Side-chain swaps in a minibinder against a GmrSD C-terminal domain-containing protein

The target was the GmrSD restriction endonucleases C-terminal domain-containing protein from the Terrabacteria group.

Target sequence: MEVKSGISSNFVTYVSRNIDKPFEIEHIWADKYDRHKNEFNSEEEFARYRNRIGGLLLLPRGFNQSFGDAEYKDKVGPYFAQNLLARTLNPQCYNKNPNFLTYRKQSGLPFKPYPTQFAKADLDERQELYRLICEEIWNTKIFEREGALLN

Starting binder sequence: MSEVELTEEQLIELFYDLNYFIQSASTGDIEEALEEFRRRYESQRKIARSVLRSLERDRLERER

Predicted complex (target, then binder):
Amino acid sequence: MEVKSGISSNFVTYVSRNIDKPFEIEHIWADKYDRHKNEFNSEEEFARYRNRIGGLLLLPRGFNQSFGDAEYKDKVGPYFAQNLLARTLNPQCYNKNPNFLTYRKQSGLPFKPYPTQFAKADLDERQELYRLICEEIWNTKIFEREGALLN
Amino acid sequence: MSEVELTEEQLIELFYDLNYFIQSASTGDIEEALEEFRRRYESQRKIARSVLRSLERDRLERER
């Protein structure tokens, strides 16, 4: 675990400098609407879902280029060798990984593997997982100002 | 509906933070990881607000 510097206000600068060079956003779905016509009525709807946070990962720069337009079933194996979020898509993350399994149980977070398919409903589940992690990190009080009001 | 889009840089920062947090928590110190990231929130308020608002909007649209 990396201990942050004593200057937390520099976090954005640190991350931006590193991100600009070593990492890129990976879309779990290749940009191939034809593969998703059973789930979406238009290329626009597919593109919108493909760009939702639940369909994204962070990978080293150039690594996602090696996937090209591969289908999910051919990417989930290699995802195991990546960062923990990518790894959690792979069922092997849930075997012989006691620290993660303890964390999963203690947090109650809905981590689950997707061994062969990553459909629209799976992307929705993944997005809910990310939302819950964000709420845990940044506290639910943030929501009181933006959308937690009841009508 | 106001659309608050995350830039690619904000998405990279978001996923870096998510990965760093769950990696830290998985090594057995979930409460220390939470405290570290909550301190960061004050310096990263803009991106955290945008992320949570975007995710809440998507949740409400899905449920209605």

All structures and outcomes described here were computed, so the effect of each swap is a prediction rather than a measurement.

The first step made the swap S43A in the binder's second helix, where the serine had no lasting contact with the target. The design ranked level with the parent sequence and was set aside. Alanine also made no contact, suggesting that this position contributed little.

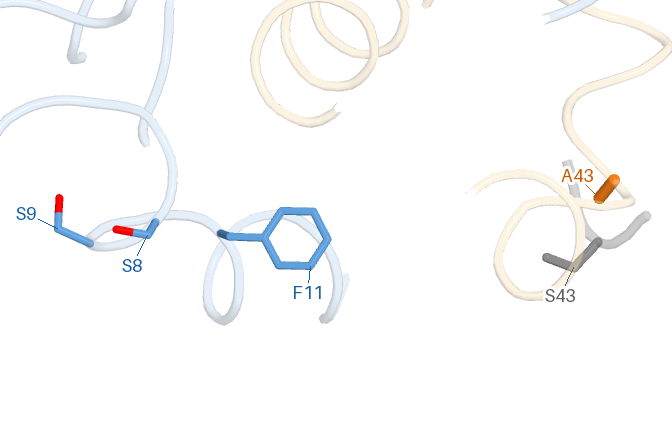
Binder swap S43A near target S8, S9 and F11, with the old side chain in gray, the new one in orange and target residues in blue. In every panel, a dashed line is a polar contact in that particular model; the discussion ignores those that don't recur across predictions.

L18A shortened a first-helix leucine that rested against target L85, Y130 and I133. The modelled interface deteriorated sharply. No reliable binding arrangement emerged, probably because a methyl group could not fill the hydrophobic space that leucine had occupied.

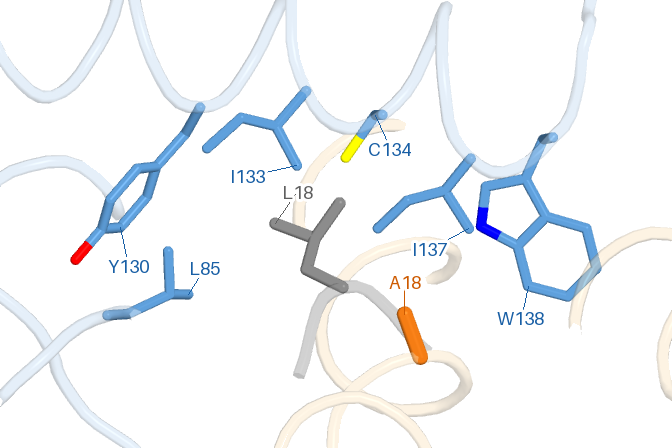
Binder swap L18A among target L85, Y130, I133 and I137.

The next step combined L11E, D17H and L55I. In the first helix, L11 lay against target I25, I53 and L56, while D17 grazed target F11 and W138. In the second, L55 met target I53, Q127, R131 and C134. This variant ranked far lower and could not be placed with confidence. Burying a charge at position 11 was a plausible cause, although the three effects could not be separated.

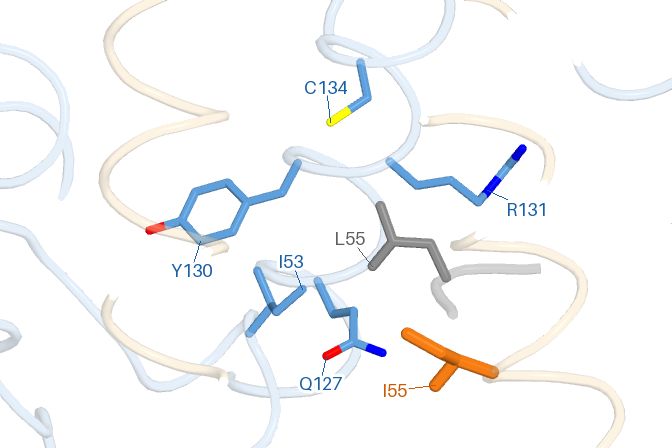
Binder swap L55I, laid onto the parent's pose, with target I53, Q127, Y130, R131 and C134.

S26V, R39L and R40V followed. S26, in the first helix, only brushed target L84, N99, F100 and Y103; in the second, R39 was free of the target and R40 leaned on its F11. The ranking was essentially unchanged. V26 settled against target N99, F100 and Y103, but neither L39 nor V40 made steady contact. The binder also shifted, separating its I30 and L34 from target Y103 and E136, so gains and losses may have cancelled.

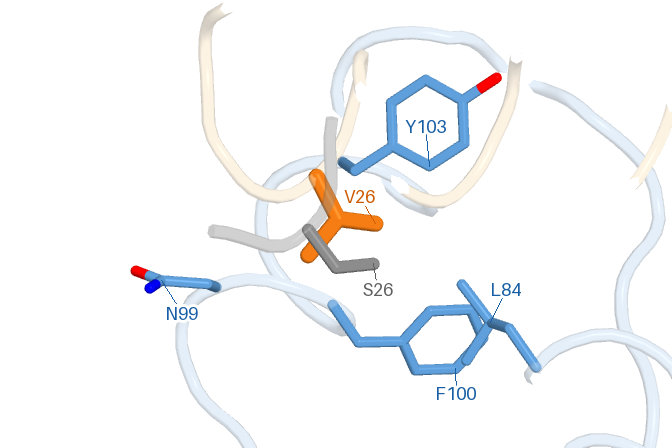
Binder swap S26V beside target L84, N99, F100 and Y103.

F21K was then paired with R39N and R53N. The first-helix phenylalanine covered target I133 and I137, whereas neither second-helix arginine engaged the target. The design fell far below the parent sequence. It had no dependable pose, and suspicion fell mainly on replacing an aromatic ring with a charged chain over two isoleucines, though that swap was not tested alone.

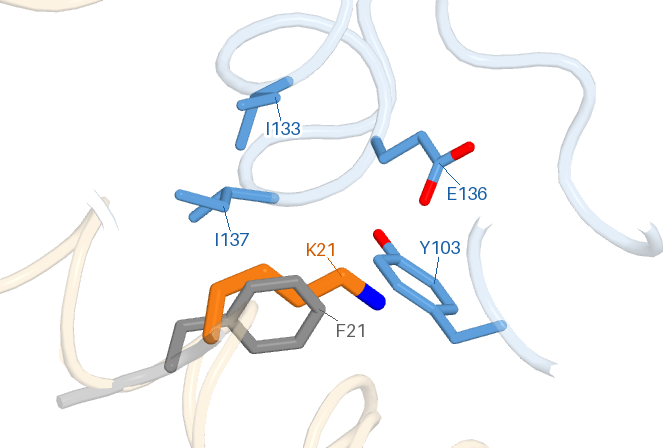
Binder swap F21K with target Y103, I133, E136 and I137.

Another step brought together E13M, E32F and R39D. Of the original residues, only E13 in the first helix reached the target, lightly touching its V15. The modelled interface held steady. None of the replacements made lasting contact, which probably explains why such large changes in chemistry were tolerated.

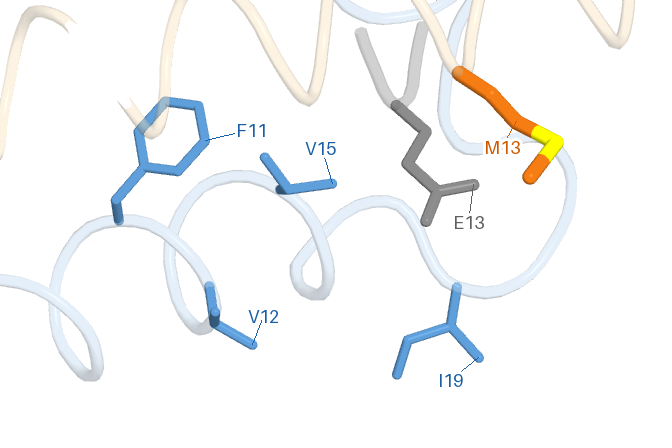
Binder swap E13M near target F11, V12, V15 and I19.

Y41R replaced a second-helix tyrosine that lay against target W138. The variant ranked alongside the parent sequence. R41 did not keep the contact, but binder R45 took up a position on W138 and binder L52 reached target R131, perhaps compensating for the missing ring.

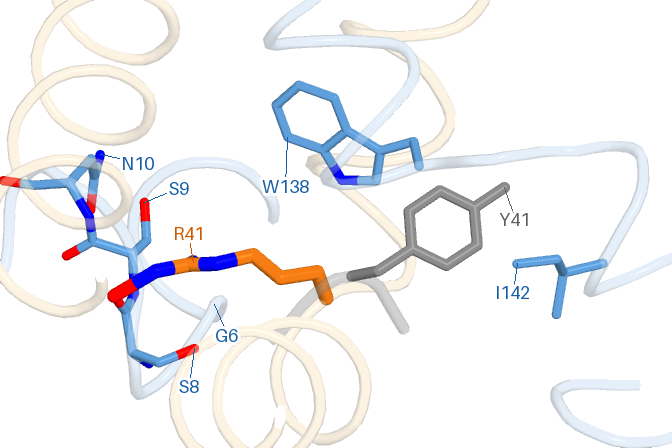
Binder swap Y41R near target S8, S9, W138 and I142.

S43K returned to the second-helix serine that stood clear of the target. Again the ranking stayed much the same. Lysine, like alanine, found no partner, consistent with a position indifferent to size and charge.

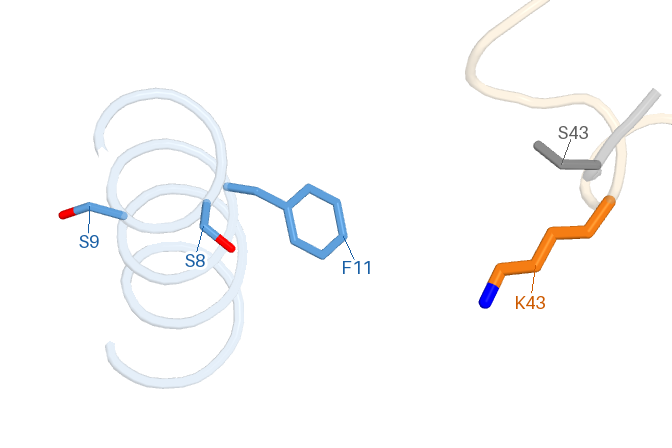
Binder swap S43K near target S8, S9 and F11.

Q44F altered the neighbouring glutamine, which touched target F11. The modelled interface neither improved nor deteriorated. The new ring made no steady contact, while binder I30 picked up target Q106. The glutamine's contact thus appeared dispensable.

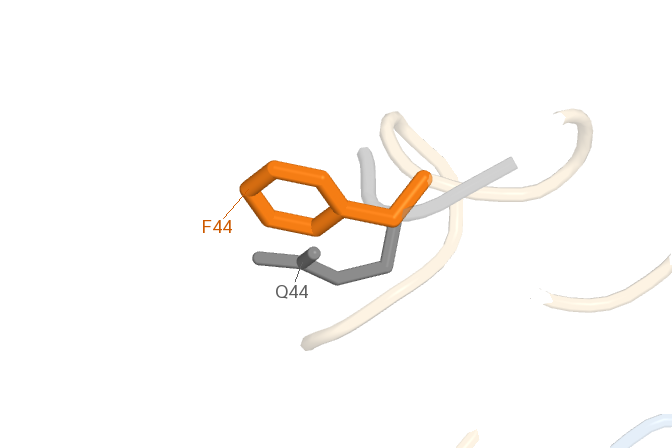
Binder swap Q44F, with the old binder laid onto the new pose and no target residue close enough to be drawn.

E13D, Y16F and Y20D all fell in the first helix. E13 skimmed target V15, Y16 rested on target F23 and L58, and Y20 had no regular partner. The result ranked about equal to the parent sequence, which was retained. D13 formed salt bridges with target R17 and K21, F16 kept the tyrosine's partners and added target Y14, and D20 remained free. The ring at position 16 seemed to suffice without its hydroxyl, and the new salt bridges, probably exposed to water, brought no net gain.

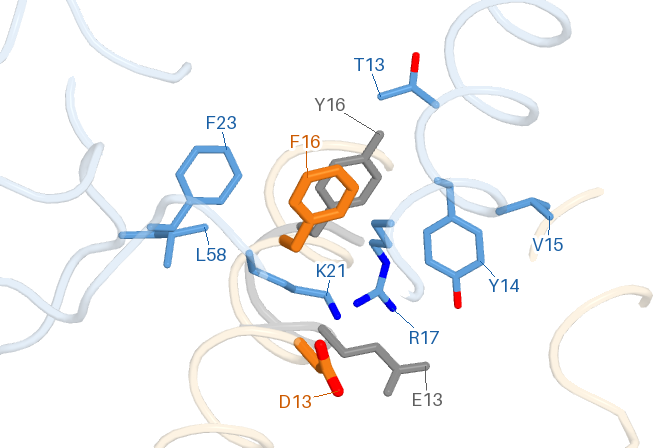
Binder swaps Y16F and E13D with target Y14, R17, K21, F23 and L58.

Q23E, Y41G and L55M came next. Q23, in the first helix, just reached target L84; Y41 lay on target W138; and L55 contacted target I53, Q127, R131 and C134. The modelled interface improved, and this design became the parent sequence. E23 pressed against target F11 and L84 and hydrogen-bonded to the L84 backbone. M55 exchanged target C134 for Y130, while G41 made no contact. The binder shifted as well, losing the contacts of its I30, L34 and L52 with target Y103, E136 and C134, respectively. The added hydrogen bond or methionine's flexible reach may have helped, but no swap could be credited individually.

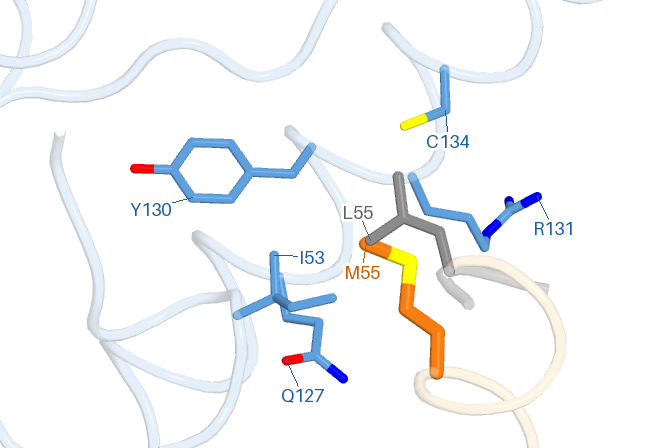
Binder swap L55M among target I53, Q127, Y130, R131 and C134.

On this background, Y16K, N19G and F21I changed three first-helix residues. Y16 touched target V15, F23 and L58, and F21 now lay on target E136 and I137. N19 sat against target N83 and L85, hydrogen-bonding to the backbone of target L84 and L85. The variant ranked much lower. K16 and G19 barely reached the target, I21 kept only I137, and binder I22 lost target I133. Despite a few new contacts elsewhere, thinning the packing at three positions together was probably too costly.

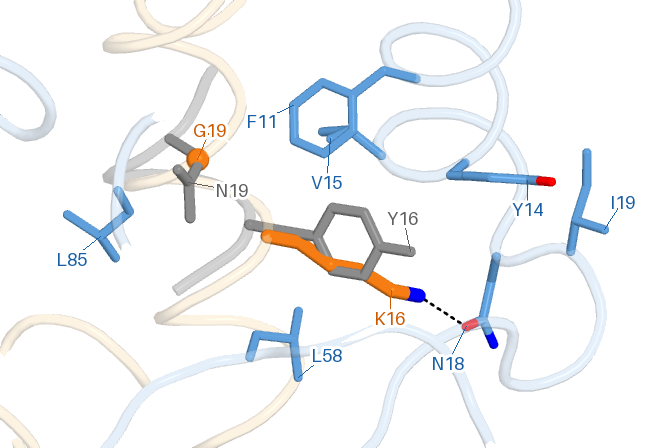
Binder swaps Y16K and N19G near target F11, Y14, V15, L58 and L85.

F21Y added a hydroxyl to the ring lying on target E136 and I137. The ranking showed no real change, and the parent sequence stood. Y21 kept both partners, reached target I133 and hydrogen-bonded to E136. Preserving the ring likely preserved the useful packing, with the hydrogen bond adding little.

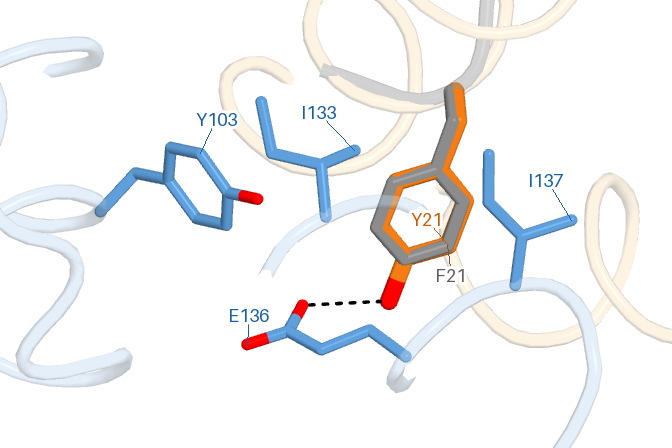
Binder swap F21Y with target Y103, I133, E136 and I137.

E8D, L18E and S54D were made together. E8, in the first helix, grazed target E24 and I25, and S54, in the second, grazed target I53; L18 sat against target L85, Y130 and I133. The modelled interface deteriorated severely, leaving no trustworthy pose. Given the earlier result with alanine, loss of the leucine was the likeliest cause, here compounded by a carboxylate in nonpolar surroundings.

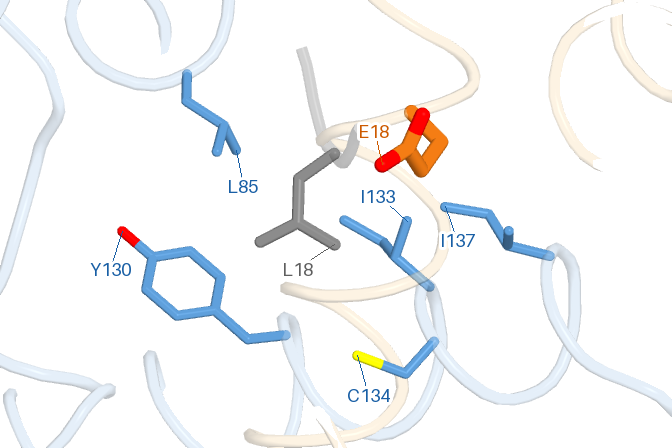
Binder swap L18E, laid onto the parent's pose, among target L85, Y130, I133 and I137.

F21Y reappeared with the second-helix swaps F37A and R38G. F21 touched target E136 and I137, F37 also rested on I137, and R38 had no steady contact in this parent sequence. The combination ranked lower. Y21 again hydrogen-bonded to E136, but A37 scarcely reached I137 and G38 touched nothing. Since F21Y alone had been neutral, the cost probably came from losing the ring at 37, from glycine loosening the helix, or from both.

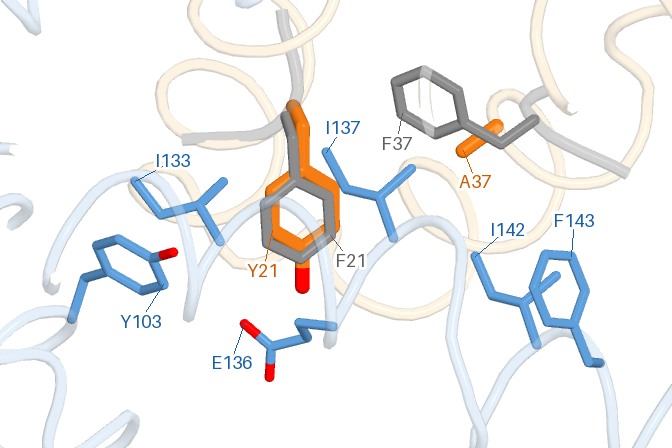
Binder swaps F21Y and F37A near target I133, E136, I137 and F143.

L14F enlarged a first-helix leucine that contacted target I53 and W138. The design ranked higher and was carried forward as the parent sequence. F14 lay against target C134 instead, and binder L52 regained that same residue, while binder F15 lost target L57. The larger ring may have filled the space beside the cysteine more snugly, although the contacts alone did not clearly explain the gain.

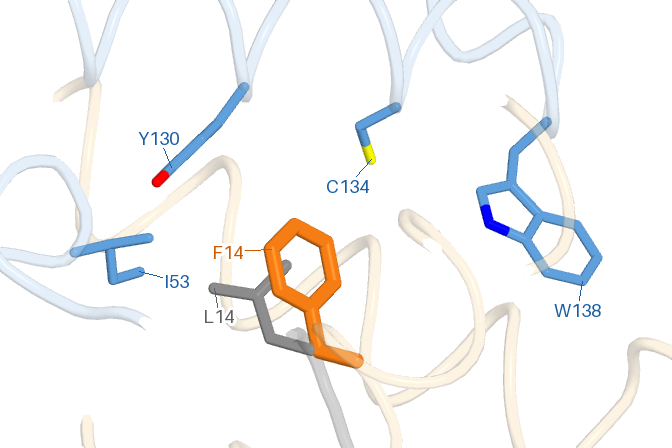
Binder swap L14F with target I53, Y130, C134 and W138.

N19I replaced the asparagine that touched target N83 and L85 and hydrogen-bonded to the backbone of target L84 and L85. The modelled interface was comparable, so the swap was not kept. Isoleucine gave up the hydrogen bonds but fitted against target L58, N83 and L85. Nonpolar packing apparently substituted for them, as glycine could not have done.

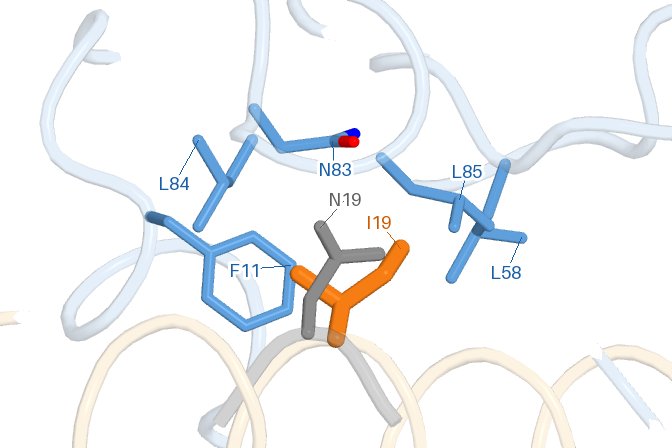
Binder swap N19I beside target L58, N83, L84 and L85.

F15L, F21R and I30F formed a further step. F15, in the first helix, nestled among target I25, I53, L56, L58, L85 and Y130. F21 lay on target E136 and I137, and I30, in the second helix, brushed E136. The variant ranked far lower. L15 no longer reached I25 or L56, F30 made no steady contact, and binder L18 and I22 lost target L85 and Y103, respectively. R21 formed a salt bridge with E136, but this and a few other new contacts evidently did not offset the losses. Removal of the two original rings was the likely cause, with their shares unresolved.

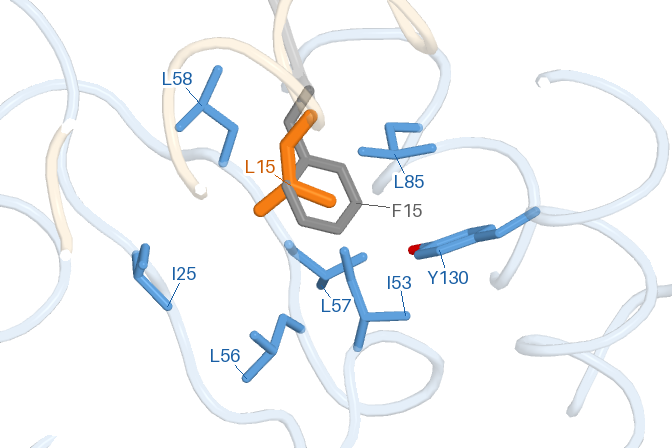
Binder swap F15L among target I25, I53, L56, L58, L85 and Y130.

The best design carried L14F, Q23E, Y41G and L55M. It ranked far higher than the starting binder, and its interface was predicted with confidence.

Final binder sequence: MSEVELTEEQLIEFFYDLNYFIESASTGDIEEALEEFRRRGESQRKIARSVLRSMERDRLERER

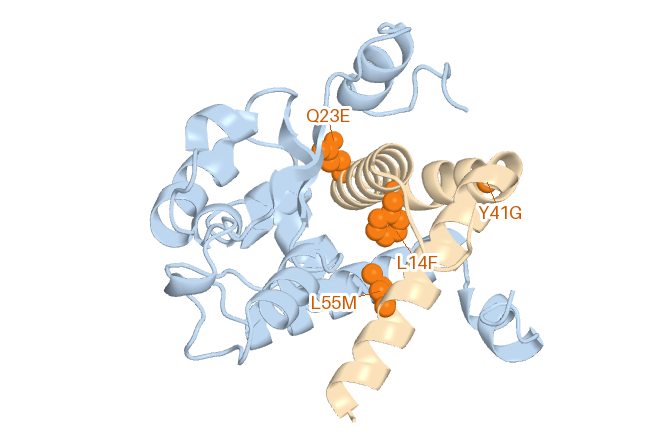
The whole final complex, with the target in pale blue, the binder in pale orange and side chains that differ from the start as orange spheres.

Overall, the predictions favored a hydrophobic first helix laid across target I25, L56, L58, L85, Y130, I133 and I137. The clearest single-swap evidence supported leucine at binder position 18 and phenylalanine at 14, beside target C134. Combined swaps suggested keeping leucine at 11, phenylalanine at 15 and aromatic rings at 16, 21 and 37, with either phenylalanine or tyrosine accepted at 16 and 21. Position 19 accommodated asparagine or isoleucine against the target's N83 to L85 segment. E23 and M55 were favored only as a group with G41. Binder I22 and the salt bridges from binder D58, E61 and R62 to target R52 and D124 also featured in the final model, but were never varied.

Binder positions 13, 20, 32, 39, 40, 41, 43 and 44 tolerated substitution, and extra polar contacts around the rim did not by themselves raise the ranking. What the predictions disfavored was shrinking the central hydrophobic side chains or replacing them with charged ones, even where a new salt bridge could form.